Researcher: What surface of the target does this nanobody cover?

Modeller: It covers a strand-rich face of DNA topoisomerase IV, mixing aromatic, aliphatic and charged side chains, plus nearby loops and a short helical stretch. The complexes are modelled and the binding outcomes predicted from them; neither is measured.

Researcher: The target sequence is: MKKIVLLIPILLLFTACYSPQRDCVQFKTGSFQFESYLNGELVTSTFVRNDSIEIDRFQGKTDTSSVRWINDCEYIVKNLNPKNMAEEKPLHIKILTTDRNSYTFEYGLVGQTKKQKGSVTKID

The starting nanobody is: QVKLQQSGGGLVQPGGSLRLSCAASESLSSPFEMGWYRQAPGNQRELVATIDSEGSINYADSVKGRFTISRDNAKNTVYLQMNNLEPGDTAVYYCNLIFLLIGSSSLEYWGQGTQVTVSS

Predicted complex (target, then binder):
């Protein structure tokens, strides 16, 4: 008697472990709307990004930041006109999943482990 | 919305100590920064100390070695231990909380202020 029944489940487990491919390059420039939860409340903003600059509009305030991509899916944002000391700190953004016109992300302070998550829709 | 409730402060002689507390009304999402600012009459509000959501600390030069900032994450509270107080430390002390957003904009909250008076 051959133990054939025991071999098939192991192969199926291997196929379930690989990550889906991200297509991050399409999101390097454009106009975007983001949503994230902060302290249990939905926060939304819009922003426009090109290869080197991002302009964010949030609650009637405008912030201009430099953008530096460290690979196709991760970038650093640094406010160019910070209004307080906290805004002087650069942020690291990682795109986690992509879809046709949207992506999910996490962000936090450069070099730190705690991250916040959100989603973005490209509107242009 | 988040509210900041300050406590502590008062009148103390030069060389004395005080401890300020500032409690946030809810758990804080990273990334954030909490801190203390102060304003003496006729002056602009100035930085005293900050601590971020990962524990990185910054002090104004005028208070280094005398003041210690700390945070109790379970209580959502930041403290300022002020030792060896000088008359120049006399001011209204304000607690500050800043949340950073993905576009490097921020949401900023202030406590009500507490008077610290250093006088012989």
């Amino acid at each position: 008697m051959k133990k054939i029944v025991l071999l098939i489940p192991i192969l199926l487990l291997f196929t379930a472990c690989y990550s889906p491919q991200r297509d991050c390059v399409q999101f390097k420039t454009g106009s975007f709307q983001f949503e994230s939860y902060l302290n249990g409340e939905l926060v939304t903003s819009t922003f426009v990004r090109n290869d080197s600059i991002e302009i964010d509009r949030f609650q009637g305030k405008t912030d201009t930041s430099s953008v530096r991509w460290i690979n196709d899916c991760e970038y650093i944002v640094k406010n160019l006109n910070p209004k307080n000391m906290a805004e002087e700190k650069p942020l690291h953004i990682k795109i986690l999943t992509t879809d046709r016109n949207s992506y999910t992300f996490e962000y936090g302070l450069v070099g730190q482990t705690k991250k916040q998550k959100g989603s973005v829709t490209k509107i242009d | 919305q988040v509210k900041l409730q300050q406590s502590g402060g008062g009148l103390v002689q030069p060389g004395g100590s005080l401890r300020l507390s500032c409690a946030a009304s809810e758990s804080l999402s990273s990334p954030f920064e909490m801190g203390w600012y102060r304003q003496a009459p006729g002056n602009q509000r100035e930085l005293v100390a900050t601590i971020d959501s990962e524990g990185s600390i910054n002090y104004a030069d005028s208070v280094k070695g005398r003041f210690t900032i700390s945070r109790d994450n379970a209580k959502n509270t930041v403290y300022l231990q002020m030792n060896n107080l000088e008359p120049g430390d006399t001011a209204v002390y304000y607690c500050n909380l800043i949340f950073l957003l993905i576009g490097s904009s921020s949401l900023e909250y202030w406590g009500q202020g507490t008077q610290v008076t250093v006088s012989s």

Numbering is sequential along each chain, with no antibody scheme. Does the nanobody gain or lose affinity with L28T and I102W?

Modeller: It loses a great deal of predicted affinity. In CDR3, I102 nestles against target F34, I93, F105 and Y107; tryptophan trades I93 and Y107 for F47. Position 28 in CDR1 only grazes the target either way, but neighbouring S29 loses hydrogen bonds to target N39. Either replacement could be responsible.

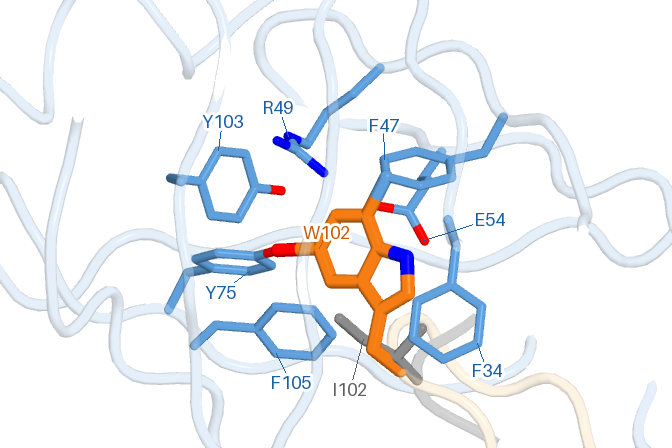
I102W is shown near target F34, F47 and F105, with the old side chain gray, the new one orange and target residues blue. The close-ups each come from a single predicted structure, whose polar contacts are dashed; the description keeps to bonds found in a majority of the models.

Researcher: Is binding worse or better with P31H?

Modeller: Worse, in the prediction. This CDR1 proline rests on target Y107 and L109. Histidine hydrogen-bonds to target Y107 and Q116 but leaves L109, suggesting that the added polar contacts cannot replace proline's fit or rigidity.

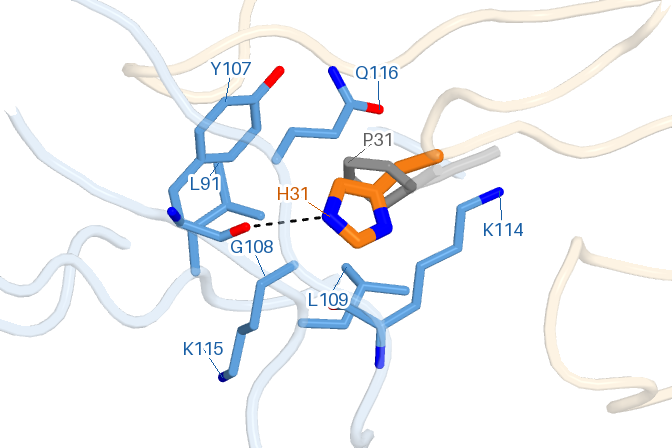
P31H is shown with target Y107, L109, K114 and Q116.

Researcher: My budget only covers designs that improve binding. Does S29F with G103Y qualify?

Modeller: It doesn't; predicted binding falls sharply. In the parent sequence, S29 hydrogen-bonds to target N39, and G103 in CDR3 brushes target E54, D56, D63 and S65. The new design cannot be placed reliably, so its contacts offer no explanation.

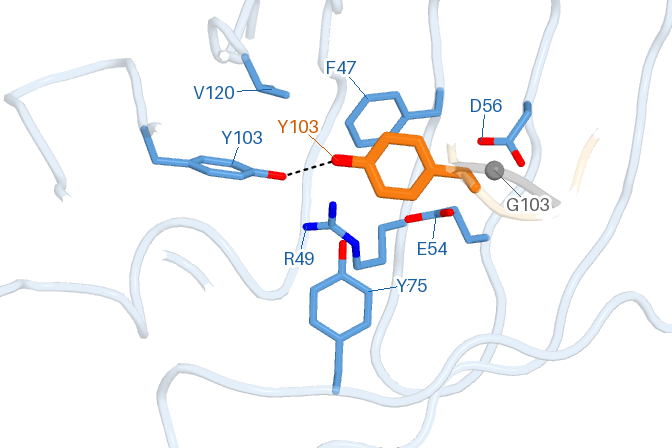
G103Y is shown with target F47, E54 and D56.

Researcher: Is binding enhanced by E33K with S105G?

Modeller: No, it is predicted to be greatly diminished. E33 in CDR1 forms a salt bridge with target K89, and S105 in CDR3 hydrogen-bonds to target D56. Lysine might repel K89, and glycine has no hydroxyl, but without a trustworthy pose these remain guesses.

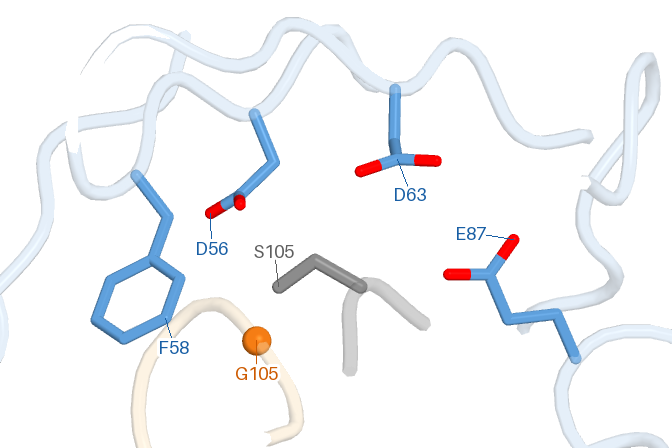
S105G, laid onto the parent's pose, is shown with target D56, F58 and D63.

Researcher: Assess whether I98W damages binding.

Modeller: It does; modelled binding suffers badly. I98 in CDR3 sits against target N84 and A86. Tryptophan leaves N84 for K89 and L109, while binder P31 and E33 each lose a contact, so its bulk may disturb CDR1.

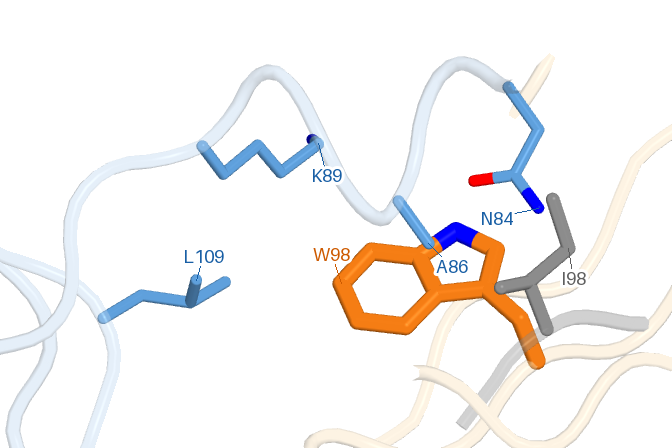
I98W is shown with target N84, A86, K89 and L109.

Researcher: Tell me whether S104N with S105G gains or loses affinity.

Modeller: It loses heavily, by the prediction. N104 in CDR3 keeps its backbone hydrogen bond to target N79 and reaches V77, but G105 gives up target D56 and F58. Binder S29 also loses its bonds to target N39. The two replacements' effects cannot be separated here.

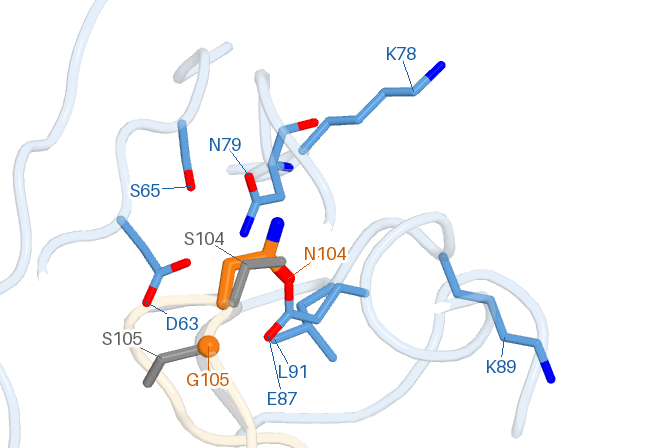
S104N and S105G are shown with target D63, N79 and E87.

Researcher: Is binding worse or better with E33V?

Modeller: Better, as computed, so E33V enters the parent sequence. Valine lies against target A86 and K89, although the salt bridge disappears, as do binder S29's bonds to target N39. Perhaps a small nonpolar group suits alanine and lysine's hydrocarbon stem while avoiding the cost of burying a charge.

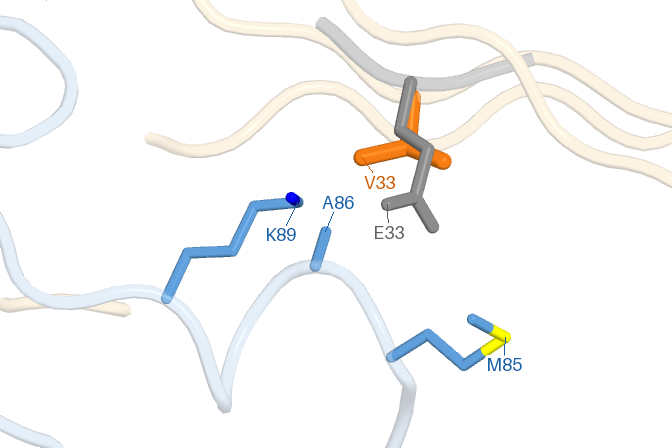
E33V is shown with target M85, A86 and K89.

Researcher: Does S105Q qualify as an improvement worth paying for?

Modeller: It doesn't; expected binding goes down. Glutamine touches target D56, F58 and D63 but lacks serine's hydrogen bond to D56, possibly because it is too long to align.

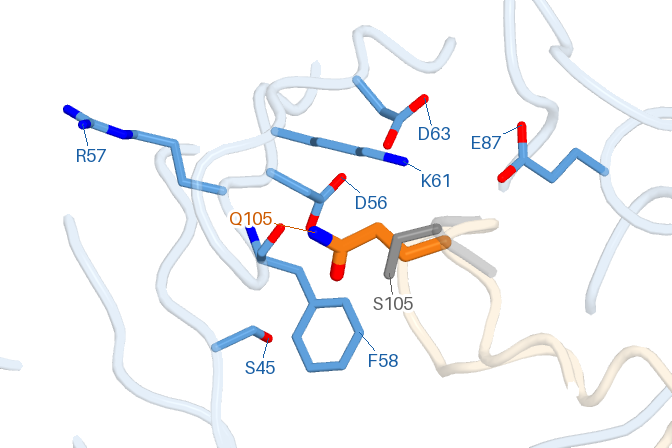
S105Q is shown with target D56, F58 and D63.

Researcher: Do V33P and Y109R together enhance binding?

Modeller: No, predicted binding is much diminished. Proline loses valine's hold on target A86 and K89, and binder P31 leaves target Y107 and L109. In CDR3, arginine makes a salt bridge to target E41 where tyrosine has no lasting contact, which apparently cannot compensate.

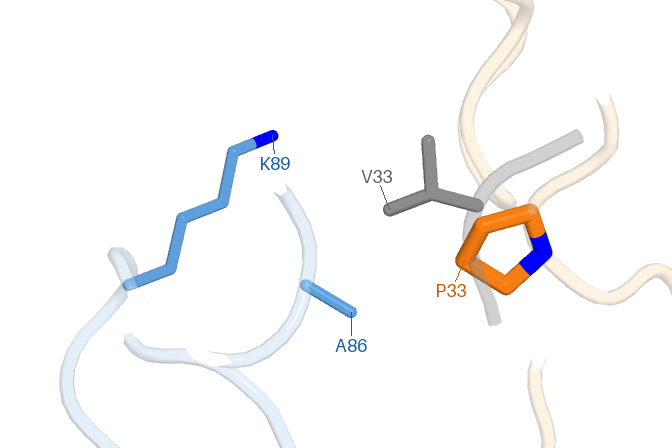
V33P is shown with target A86 and K89.

Researcher: Does G103R damage binding?

Modeller: It does, severely, in the model. Where glycine hardly makes contact, arginine forms salt bridges with target E54 and D56 and meets F47 and V77. Elsewhere, contacts with target N39 rearrange and binder P31 leaves target Y107. The loop may need glycine's smallness or flexibility more than charge pairing.

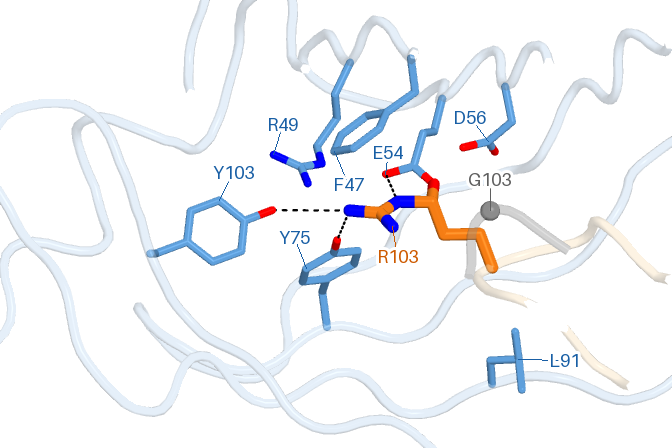
G103R is shown with target F47, E54 and D56.

Researcher: Does S105G alone gain or lose affinity?

Modeller: It loses predicted affinity. The hydrogen bond to target D56 and the contact with F58 both go. Binder S29 and S104 pick up hydrogen bonds, but serine's contacts at 105 seem to matter more.

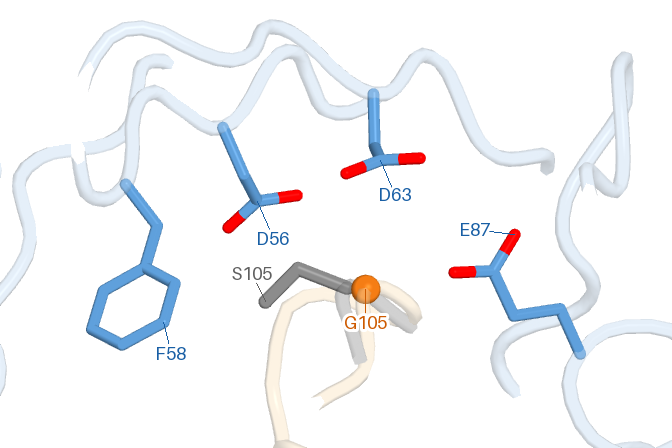
S105G is shown with target D56, F58, D63 and E87.

Researcher: Is binding worse or better with T50Q and G103V?

Modeller: Far worse, as modelled. T50 in CDR2 leans on target M85, which glutamine only skims. V103 adds contact with target F47 and D56, while binder P31 leaves target L109. This fits a preference for glycine at 103, though T50Q may contribute.

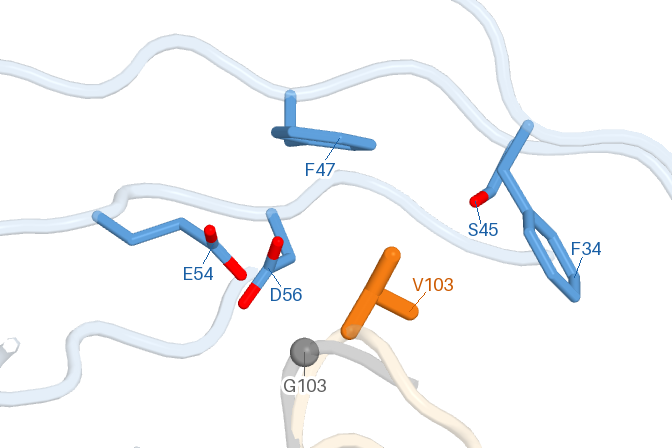
G103V is shown with target F47, E54 and D56.

Researcher: Would I102W alone earn a place in my budget?

Modeller: It wouldn't; computed binding drops. Tryptophan keeps isoleucine's contacts with target F34, F105 and Y107 and adds S45, but binder D52 and F99 lose target L109 and L38, respectively. The large ring may shift the nanobody's seating.

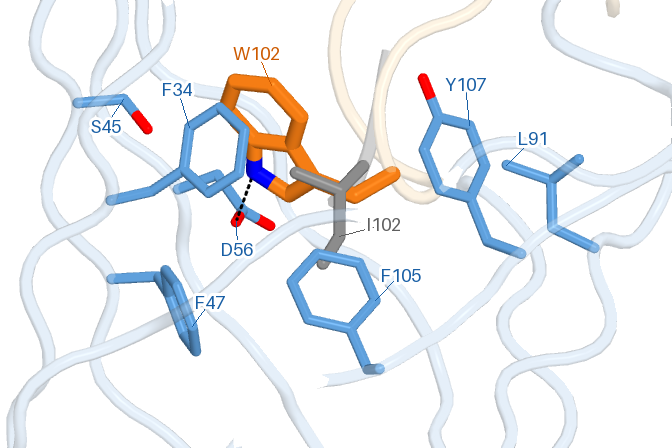
I102W is shown with target F34, S45, F105 and Y107.

Researcher: Is binding enhanced by I102L with S105N?

Modeller: No, the prediction has it diminished. Leucine gains target F47 and I93 but loses Y107; asparagine keeps target F58 but loses the bond to D56. Either loss could matter.

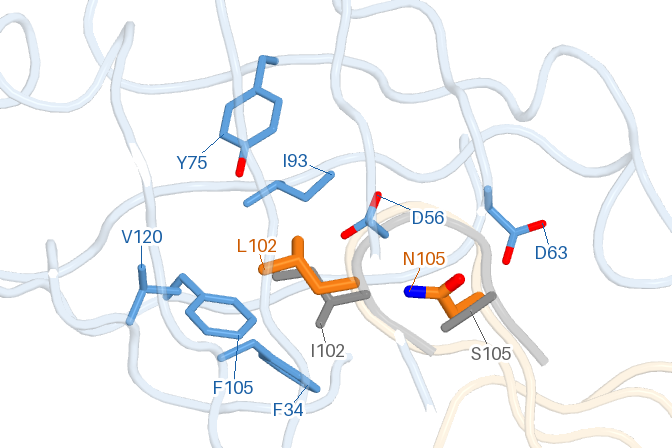
I102L and S105N are shown with target F34, D56, I93 and F105.

Researcher: Assess whether I102P damages binding.

Modeller: It doesn't; predicted binding improves, and I102P joins E33V in the parent sequence. Proline meets the same target rings, F34, F105 and Y107, while binder S106 gains a backbone hydrogen bond to target E87. Proline may hold CDR3 in a suitable shape while preserving its nonpolar fit.

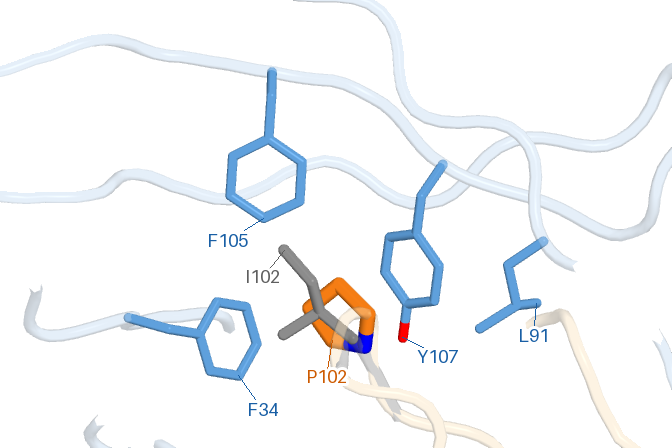
I102P is shown with target F34, F105 and Y107.

Researcher: Tell me whether L100Y gains or loses affinity.

Modeller: It is expected to lose affinity. This CDR3 position keeps target A86, L91 and its backbone bond to Y107, while exchanging E87 for L109. However, binder V33 loses target A86 and K89, and binder D52 its salt bridge to K89, suggesting that tyrosine crowds its neighbours.

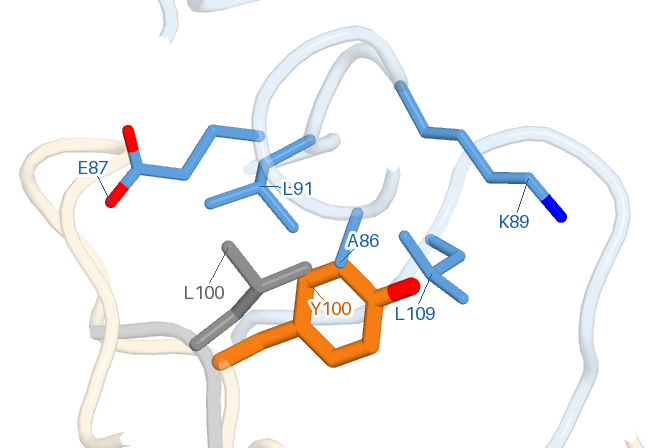
L100Y is shown with target A86, K89, L91 and L109.

Researcher: Is binding worse or better with E54Q and F99V?

Modeller: Better in the prediction, and both enter the parent sequence. In CDR2, glutamine exchanges glutamate's hydrogen bonds to target T113 and K114 for bonds to the backbone of V110 and G111. In CDR3, valine largely surrenders phenylalanine's contacts with target L38 and N39, while binder L101 gains target F34 and L38. Neither replacement can take sole credit.

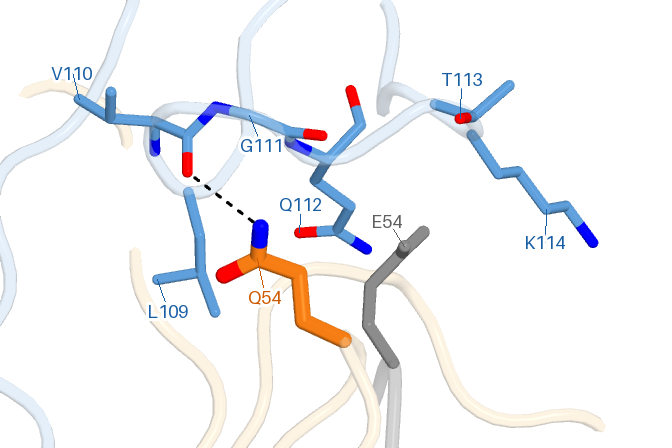
E54Q is shown with target V110, G111, Q112 and K114.

Researcher: Does Q54V qualify for the budget?

Modeller: It doesn't; predicted binding is about flat, so Q54 stays. Valine keeps contact with target L109 and Q112 without the hydrogen bonds, which suggests that those bonds add little on balance.

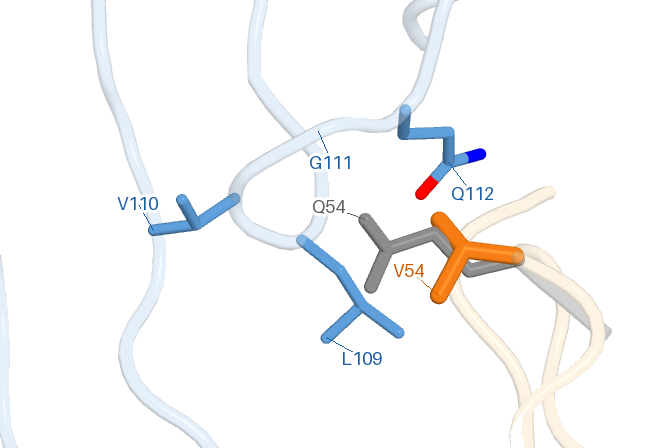
Q54V is shown with target L109, V110, G111 and Q112.

Researcher: Which design is best overall?

Modeller: The one carrying E33V, E54Q, F99V and I102P, which has a confidently modelled interface and is predicted to bind far better than the start. Its sequence is: QVKLQQSGGGLVQPGGSLRLSCAASESLSSPFVMGWYRQAPGNQRELVATIDSQGSINYADSVKGRFTISRDNAKNTVYLQMNNLEPGDTAVYYCNLIVLLPGSSSLEYWGQGTQVTVSS

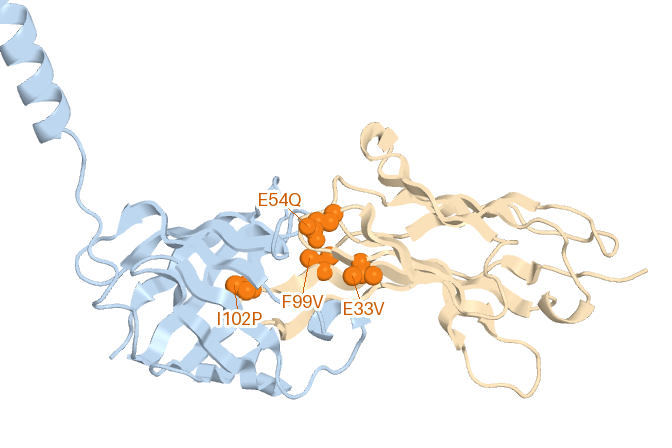
The whole final complex is shown with the target pale blue, the binder pale orange and the side chains that differ from the start as orange spheres.

Researcher: What does this target want from a binder?

Modeller: The predictions favor a compact, nonpolar CDR3 core: I98 and L100 by target A86, L101 against target F34, L38, V43 and F58, and P102 against target F34, F105 and Y107. They favor glycine at binder position 103, followed by small polar residues: S104 bonding to target N79, S105 to D56, and S106 to N84 and E87.

Around that core, the favored design places P31 on target Y107 and L109, with V33 and the acidic D52 at target K89. Binder position 54 accepts glutamine or valine, while V99 is supported only in combination with a change at 54. The predictions argue against large aromatics at binder positions 98, 100 and 102, histidine at 31, and replacing G103 or S105, even when the new side chain makes extra contacts.